# Nanobody variants against a Flammeovirga TOBE domain protein

The nanobody covered a surface made mostly of β-strands on its target, a TOBE domain-containing protein from Flammeovirga. All structures here, and all gains and losses in binding, were computed rather than measured.

Target sequence: MNRFTGIITRIDGQQNIHQLSIQLNDVSFRALIIDHEINPINFSVGDKVGVIFKDSEVFMGKDHIEHISIQNQVSGVIKNIEIGDVLSRVFLETSIGMVSSLISSSSVKRLDFKKGEKACAFIKTNEIILEKI

Starting nanobody (VHH): QVQLQESGGGLVQAGGSLRLSCAASRSLSNDYLMNWYRQPPGMQRELVATIVQDGVTWYADSVKGRFTISRDRARNTVYLQMNSLKPEDTGVYYCNAKNTRETGSRGPNYWGQGTQVTVSS

Predicted starting complex, target first:
């Protein structure tokens, strides 16, 4: 489980669908919040929040991808890789902290991920959980 | 392109005050947030204060109650008033402007060159 602290900088949307912008150090994240209650969101611009997402929901690539719908893209350097038979865990050191990704071992091999190399982590906006602090 | 220039750093004794200024080369819209970061000796850069628009501010716990961020839109300048300074406040202070409509590590943002703050005990 990835967990970081950020600041809400923008809230877009209305009714039960909101997109929040969160500053994590020098990186801006987007989170999609869907709620079924009238005025259920208890977040405001300026709030300090926990930003949480599963390592199994982190995609990995070699670099930033401009023509893709995934908005959260965080670049860093591979710090470590824990190789398993089917799944491997990639640890990416970034300006927001250590990002963990759980991907297939065949993908690690195919992309030739190695300690010390640059890579990019990708997280969909709907896979972000926000926790008010 | 926006250029940011910090000023107001220097040497000060513990308990003293400094006011940092960050001048922008042009007016920035409300879509930008303005930040002060600091890099203590031998440590990573850390966010110190943020101003979103003219009235919404955030401070790191280590400086809350001692530092105040403010903005003068007529002068395209952001200030950091630093009171009750401590030796641990020593570092290079950077001004940063980040567009809130952009995401990720590669979203456009602007950095100043930094100004040194040294707090002696």
């Amino acid at each position: 489980m990835n967990r970081f602290t950020g600041i809400i900088t923008r809230i877009d949307g209305q009714q039960n669908i909101h997109q929040l912008s969160i500053q994590l150090n020098d990186v801006s994240f987007r989170a999609l919040i869907i709620d079924h209650e009238i005025n259920p969101i208890n977040f405001s611009v300026g709030d300090k929040v926990g930003v949480i997402f599963k390592d199994s929901e982190v995609f990995m690539g070699k670099d930033h991808i401009e023509h893709i719908s995934i908005q959260n893209q965080v670049s860093g350097v591979i710090k470590n890789i824990e190789i398993g038979d089917v799944l491997s865990r990639v640890f990416l050191e970034t300006s927001i902290g250590m990002v963990s990704s759980l991907i297939s071992s065949s993908s690690v091999k195919r992309l030739d991920f190695k300690k010390g190399e640059k890579a990019c982590a990708f997280i969909k906006t709907n896979e972000i959980i926000l926790e008010k602090i | 392109q926006v250029q940011l220039q910090e000023s107001g750093g220097g040497l000060v004794q513990a308990g003293g005050s400094l006011r940092l200024s960050c001048a922008a080369s042009r007016s920035l819209s409300n879509d930008y947030l303005m930040n002060w970061y600091r890099q203590p000796p031998g440590m990573q850069r850390e966010l110190v204060a943020t101003i979103v628009q003219d009235g919404v501010t955030w401070y790191a716990d280590s400086v809350k109650g001692r530092f105040t961020i403010s903005r003068d839109r007529a002068r395209n300048t952001v200030y950091l008033q630093m009171n009750s300074l401590k030796p641990e406040d020593t570092g290079v202070y950077y001004c940063n402007a980040k567009n809130t409509r952009e995401t990720g590590s590669r979203g456009p943002n602007y950095w100043g060159q930094g100004t040194q703050v040294t707090v002696s005990s």

Residues are numbered sequentially along each chain, without an antibody numbering scheme. At the start, CDR1 lay against target T9, R10 and Q23, and CDR2 against I7, T9 and V45. CDR3 ran past target S28 and R30 toward H64 and Q71–S75, while framework residues met N25, D26 and K48. Each variant was built on the best design so far, called the working design, and compared with it.

## 1. G104Y

Modeling suggested that, upon G104Y, the binder lost affinity for the target. G104 in CDR3 had formed a backbone hydrogen bond with target S28, and the variant could not be placed reliably. Glycine may permit a close approach or a backbone shape that tyrosine cannot. The change was dropped.

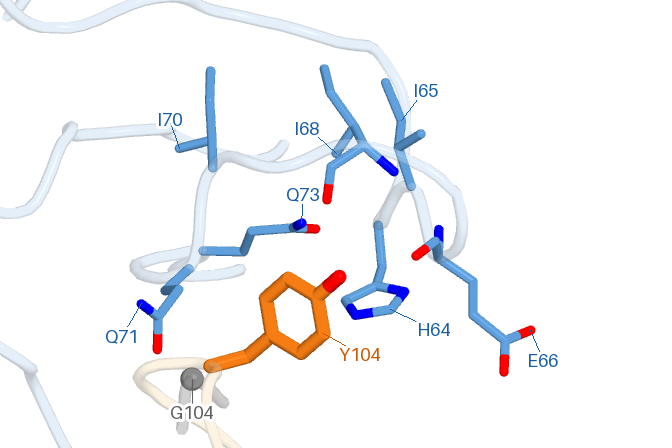
G104Y laid onto the earlier pose near target H64, Q71 and Q73, with the old side chain gray, the new one orange and target residues blue. The close-ups each come from a single predicted structure, whose polar contacts are dashed; some don't hold up in repeat predictions, and the text doesn't count them.

## 2. L33D/K98R

Against the working design, L33D/K98R was predicted to be worse. L33 in CDR1 had rested on target T9 and Q23, and K98 in CDR3 had hydrogen-bonded to the D26 backbone beside V27 and S28. No dependable pose emerged. Either a partly buried carboxylate or arginine's bulkier tip could have been responsible, and neither change was kept.

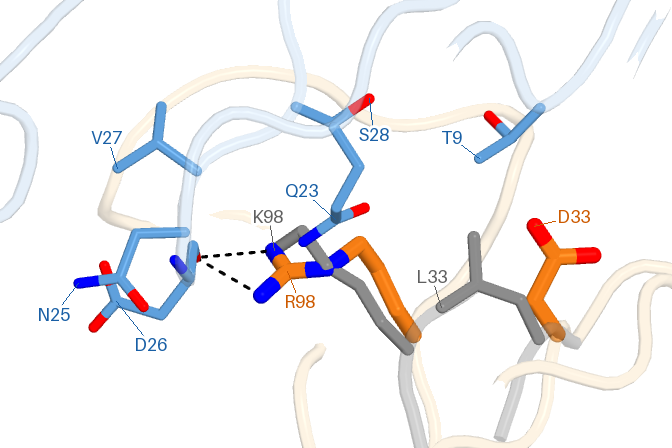
L33D and K98R with target T9, Q23 and N25–S28.

## 3. T100L/S105I

The predicted affinity of T100L/S105I came out behind that of the working design. In CDR3, T100 had touched target R10 and bonded through its backbone to R30, while S105 had hydrogen-bonded to the backbones of Q73 and S75. The variant's position was uncertain. Replacing small hydroxyl side chains with larger hydrocarbons may have disturbed this close fit, and the pair was discarded.

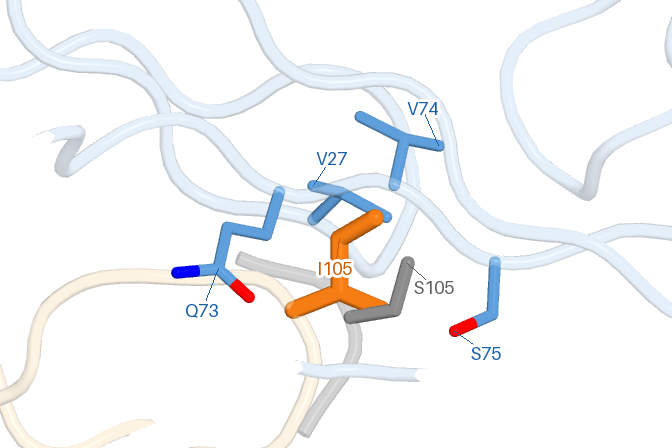
S105I laid onto the earlier pose beside target V27 and Q73–S75.

## 4. V56I

In the models, V56I seemed favorable to binding. This CDR2 position only grazed target V45 and G46, both before and after, so the contacts did not explain the gain. An extra carbon near a nonpolar patch is at most a plausible reason. V56I entered the working design.

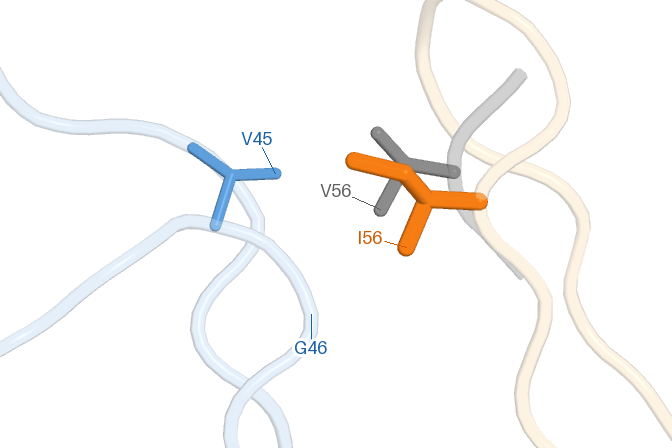
V56I next to target V45 and G46.

## 5. T100A/G107A

With T100A/G107A in place, predicted binding fell. T100 had lain against target R10, whereas G107, also in CDR3, had no consistent contact. The model did not settle on a pose. Lost threonine packing or a less flexible loop might account for this, and both changes were left behind.

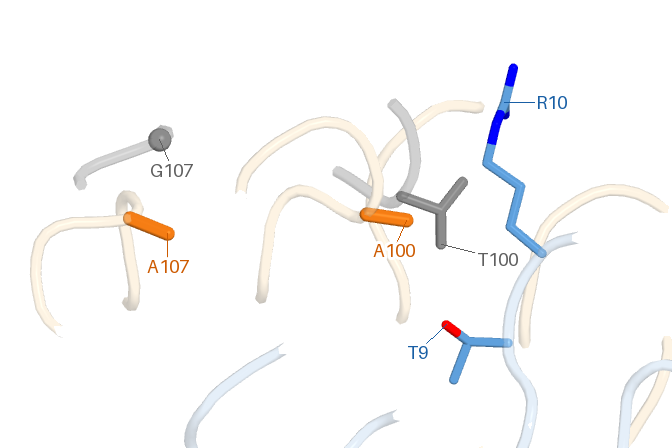
T100A and G107A, with target T9 and R10.

## 6. N35Y

The N35Y variant's computed affinity decreased sharply. N35 in CDR1 had hydrogen-bonded to target Q23, and with tyrosine there was no credible docked structure. Because this was a single change, it suggested that the site suited a compact amide and had little room for a ring. N35 was retained.

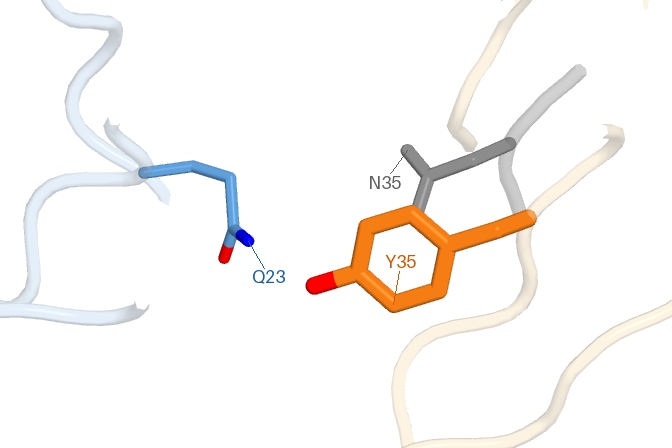
N35Y facing target Q23.

## 7. K98L/T103A

Modeling suggested that, upon K98L/T103A, the binder gained substantial affinity. At CDR3 position 98, lysine's hydrogen bond to the target D26 backbone gave way to leucine packing against Q23 and D26. A103 kept threonine's contact with target R30 and added Q71. Binder L33 also gained contact with Q23, and S105 with V74 and S75, while T100 lost its packing against R10.

Leucine may have covered the surface without the cost of burying a charge, and alanine may have let the loop settle closer. Their contributions could not be separated, and both were carried forward.

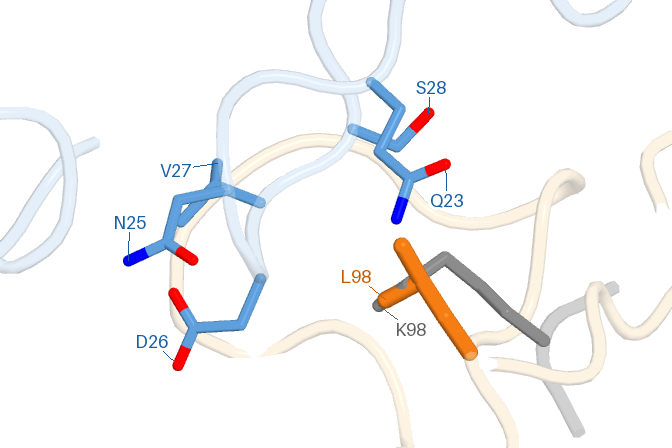
K98L among target Q23 and N25–S28.

## 8. E102G

Compared with the working design, E102G was computed to be far worse. E102 in CDR3 had only brushed target S28 and R30, yet the variant had no trustworthy pose. Such faint contacts did not explain the loss, although glycine may have loosened the loop in this sequence context. The working design stayed as it was.

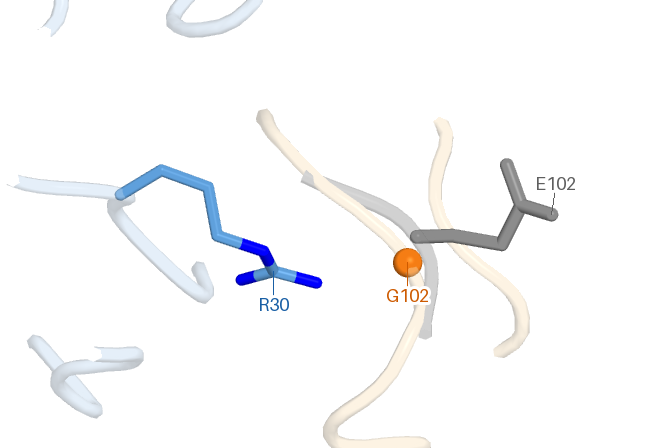
E102G near target R30.

## 9. L98G/R106Y

The modeled affinity of L98G/R106Y came out far behind. L98 had covered target Q23 and D26, and R106 in CDR3 had leaned on H64 and hydrogen-bonded to it. The variant could not be positioned with confidence. Glycine removed all of leucine's packing surface, a likely cost, but the tyrosine could also have contributed. Both were dropped.

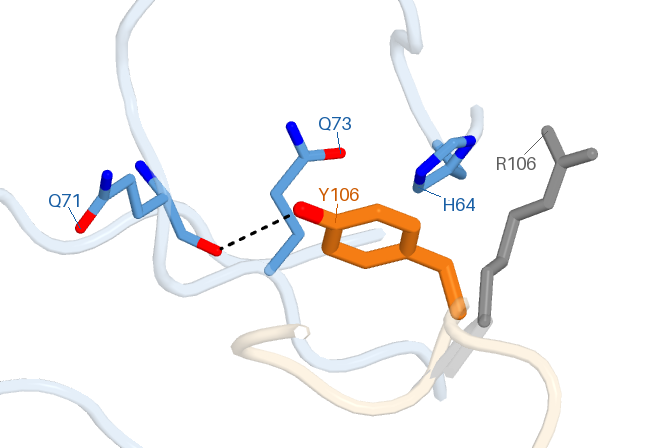
R106Y with target H64, Q71 and Q73.

## 10. D31P/L98I

D31P/L98I appeared strongly unfavorable to predicted binding. D31 in CDR1 had made a salt bridge with target R10, and L98 had sat against Q23 and D26. Again the binding geometry was unresolved. Proline cannot make that salt bridge and restricts the backbone, while isoleucine branches closer to the backbone than leucine does. Either might have mattered, and neither was kept.

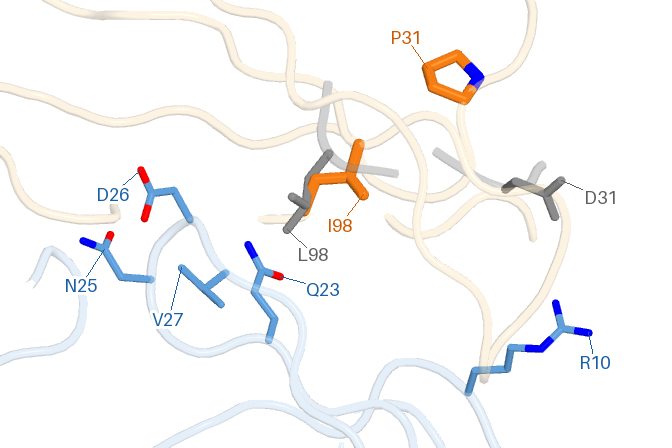
D31P and L98I laid onto the earlier pose, with target R10, Q23 and N25–V27.

## 11. L33A/R106S

With L33A/R106S in place, predicted binding rose. A33 only skimmed target T9 and Q23, where leucine had packed, and S106 preserved both the hydrogen bond and the contact with H64. Framework Y37 gained a hydrogen bond to target Q23 and contact with D26, and L98 reached S28. Binder R101 lost its backbone hydrogen bond to R30, and N109 its bond to the D26 backbone.

The smaller side chains may have allowed neighboring residues to seat better. Both joined the working design.

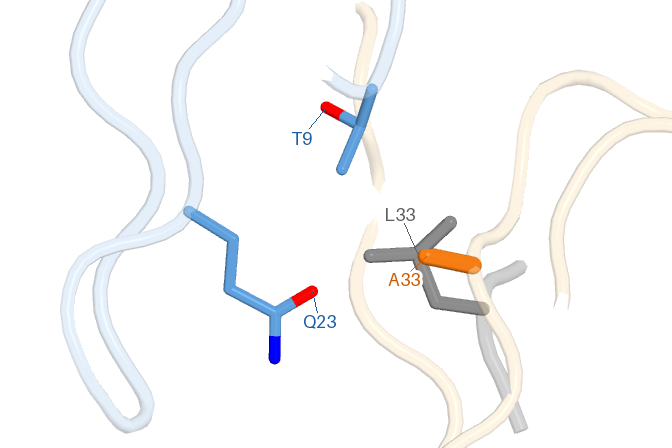
L33A beside target T9 and Q23.

## 12. T50I/T100Y

The T50I/T100Y variant's predicted affinity decreased. I50 in CDR2 pressed on target I7, which threonine had hardly reached. Y100 kept threonine's contacts with T9 and R10 and its backbone bonds to S21 and R30. Binder R101 and N109 regained the hydrogen bonds just lost, but packing disappeared between V52 and target V45, L98 and S28, and R101 and R10. The added bulk seemed to shift the interface without improving it, and the pair was discarded.

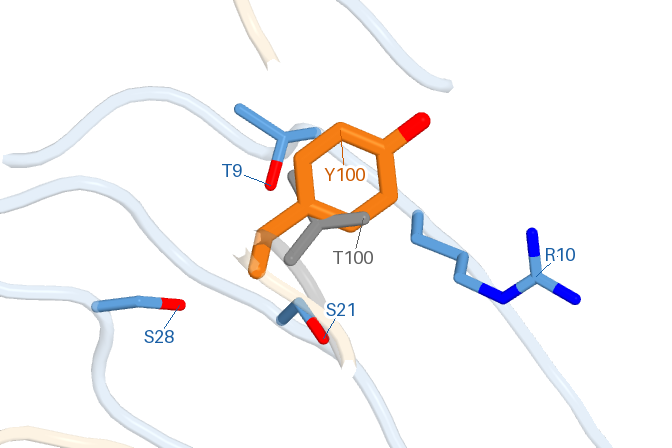
T100Y with target T9, R10, S21 and S28.

## 13. W58I/E102G/N109H

Modeling suggested that, upon W58I/E102G/N109H, the binder gained affinity. I58 in CDR2 kept tryptophan's contact with target I7 and added G46, and framework D61 regained the salt bridge with K48 seen at the start. G102 gave up a backbone hydrogen bond to target S28, and H109 in CDR3 lost asparagine's faint contact with D26. Binder V52 came away from V45, and A103 from R30.

Isoleucine may have fitted this edge more closely, though no change was isolated. E102G had been very costly alone in variant 8, so its effect apparently depended on context or was outweighed here. All three were carried forward.

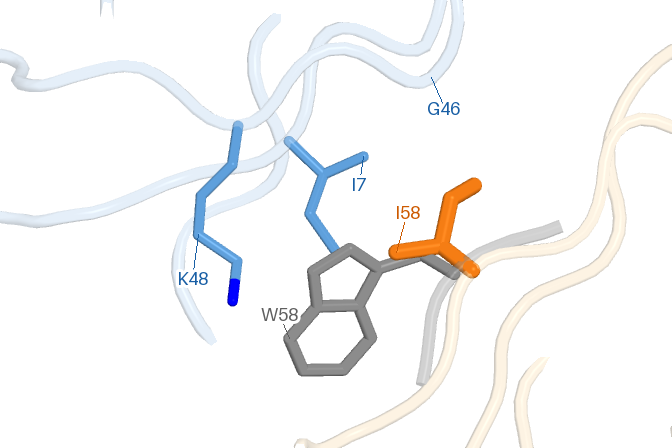
W58I with target I7, G46 and K48.

## 14. R101D/S105F

Relative to the working design, R101D/S105F was predicted to be much worse. In CDR3, D101 replaced a like-charge pairing with target R10 by a salt bridge, but itself came close to the negative D12. F105 touched Q73 and S75, yet lost serine's hydrogen bonds to their backbones and its contact with V74. The new salt bridge apparently did not offset these costs, and neither change was kept.

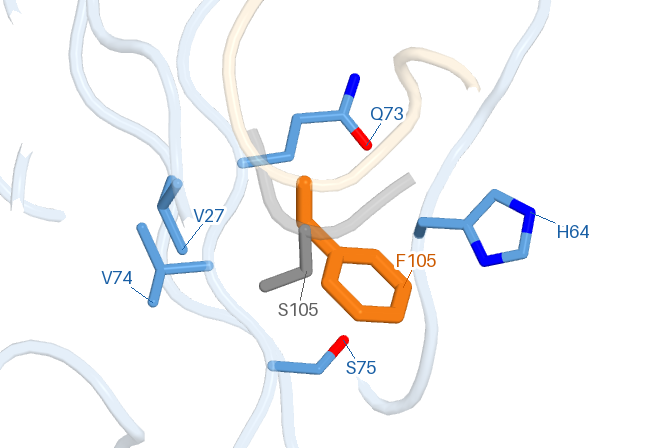
S105F against target V27, H64 and Q73–S75.

## 15. T100L/R101Y/A103S

The computed affinity of T100L/R101Y/A103S came out well behind. L100 lost target T9 but added a backbone bond to S28. Y101 hydrogen-bonded to R10, D12 and R30, and S103 moved from Q71 to Q73. Binder Q53 also bonded to R10. However, the salt bridges from D31 to target R10 and D61 to K48 vanished, as did the backbone bond from G104 to S28. The new bonds seemed to come at the expense of established ones, and the variant was dropped.

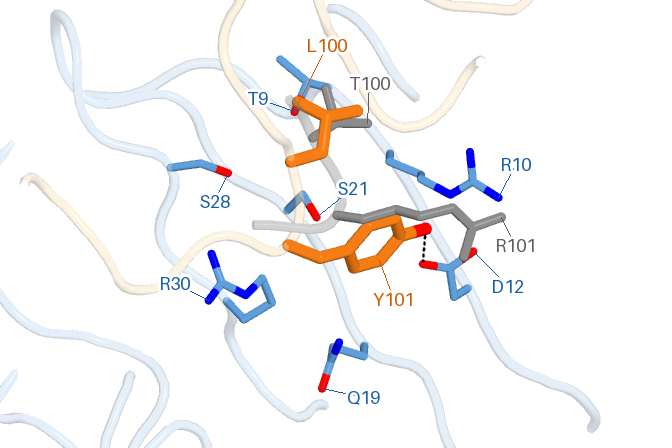
T100L and R101Y with target T9, R10, D12, S21, S28 and R30.

## 16. N99W/A103S/S105L

In the models, N99W/A103S/S105L seemed highly unfavorable to binding. W99 in CDR3, like asparagine, scarcely met target S28. S103 lost Q71 and only grazed R30. L105 touched Q73 but lacked serine's hydrogen bonds and its contacts with V74 and S75. This echoed variant 14, suggesting that bulk at 105 disrupted pairing with that target strand. None of the changes was kept.

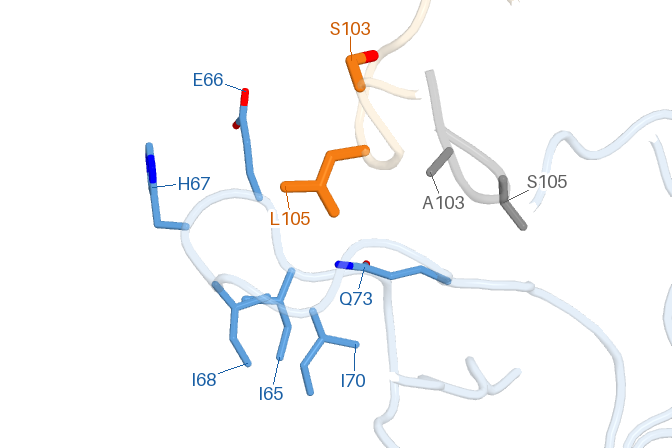
A103S and S105L, with the old binder laid onto the new pose near target I65–I68, I70 and Q73.

## 17. R101G/S106T

With R101G/S106T in place, predicted binding fell steeply. G101 lost arginine's packing on target R10, while T106 kept H64 and added Q73. Binder S105 switched its backbone pairing from Q73 to S28 and Q71, G104 lost S28, and A103 lost Q71. CDR3 appeared to have slipped out of register, perhaps through glycine's flexibility or threonine's branching. The working design was unchanged.

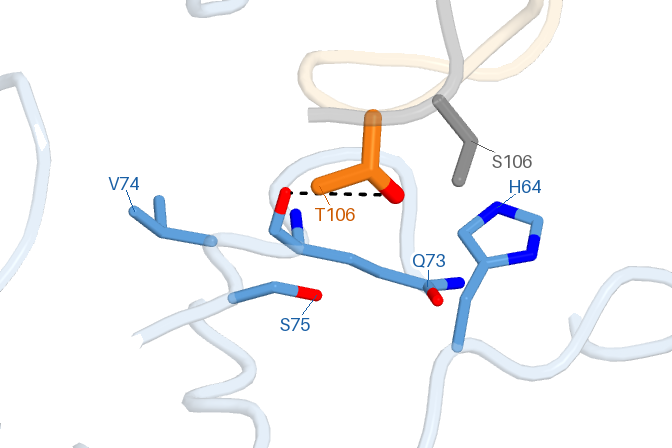
S106T with target H64 and Q73–S75.

## 18. L98R/A103T

The L98R/A103T variant's modeled affinity decreased greatly. R98 formed a salt bridge with target D26 but gave up leucine's contacts with Q23, V27 and S28, and framework W111 lost D26. T103 hydrogen-bonded to H64 and touched Q71 and Q73. As in variant 7, leucine with alanine was favored over a cation with threonine, possibly because packing mattered more here than charge pairing. Both changes were discarded.

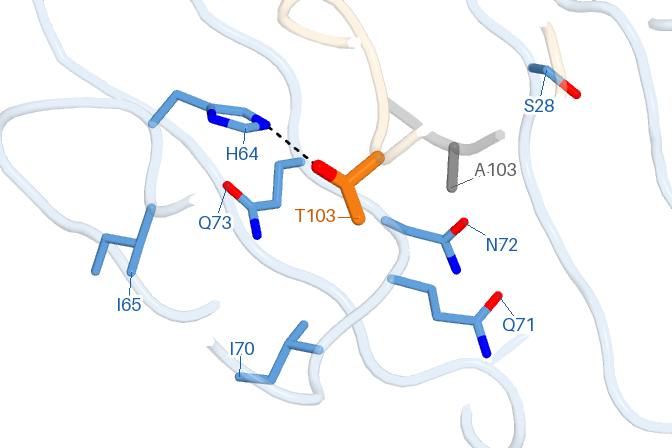
A103T with target S28, H64 and Q71–Q73.

## The resulting design

Variant 13 was the best overall, with a confidently modeled interface and far better predicted binding than the start. It carried L33A/V56I/W58I/K98L/E102G/T103A/R106S/N109H.

Final sequence: QVQLQESGGGLVQAGGSLRLSCAASRSLSNDYAMNWYRQPPGMQRELVATIVQDGITIYADSVKGRFTISRDRARNTVYLQMNSLKPEDTGVYYCNALNTRGAGSSGPHYWGQGTQVTVSS

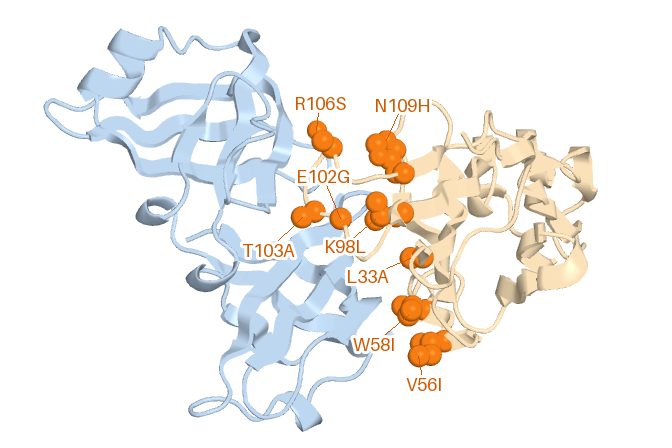
The whole final complex, with the target pale blue, the binder pale orange and side chains that differ from the start as orange spheres.

## What the predictions favored

The predictions favored a compact CDR3 held against the target's strands by backbone hydrogen bonds: T100 to target S21 and R30, G104 to S28, and S105 to Q73 and S75. Small residues at binder 103–106 suited this arrangement, with alanine against target Q71 and serine against H64.

Elsewhere they favored moderate aliphatic side chains: L98 over target Q23, V27 and S28, I56 by V45, and I58 on I7 and G46, with a small alanine at 33. Polar anchors came from binder N35 and Y37 to target Q23, Y37 to the N25 backbone, and the acids D31 and D61 to R10 and K48.

The clearest things to avoid were tyrosines at binder 35 and 104. Variants with bulk at 100 or 105, or with replacements for L98 or R101, also fared worse, although those changes always came with others. Even R101's like-charge pairing with target R10 was not profitably removed. New salt bridges and hydrogen bonds were not favored when existing packing or backbone pairing was lost alongside them.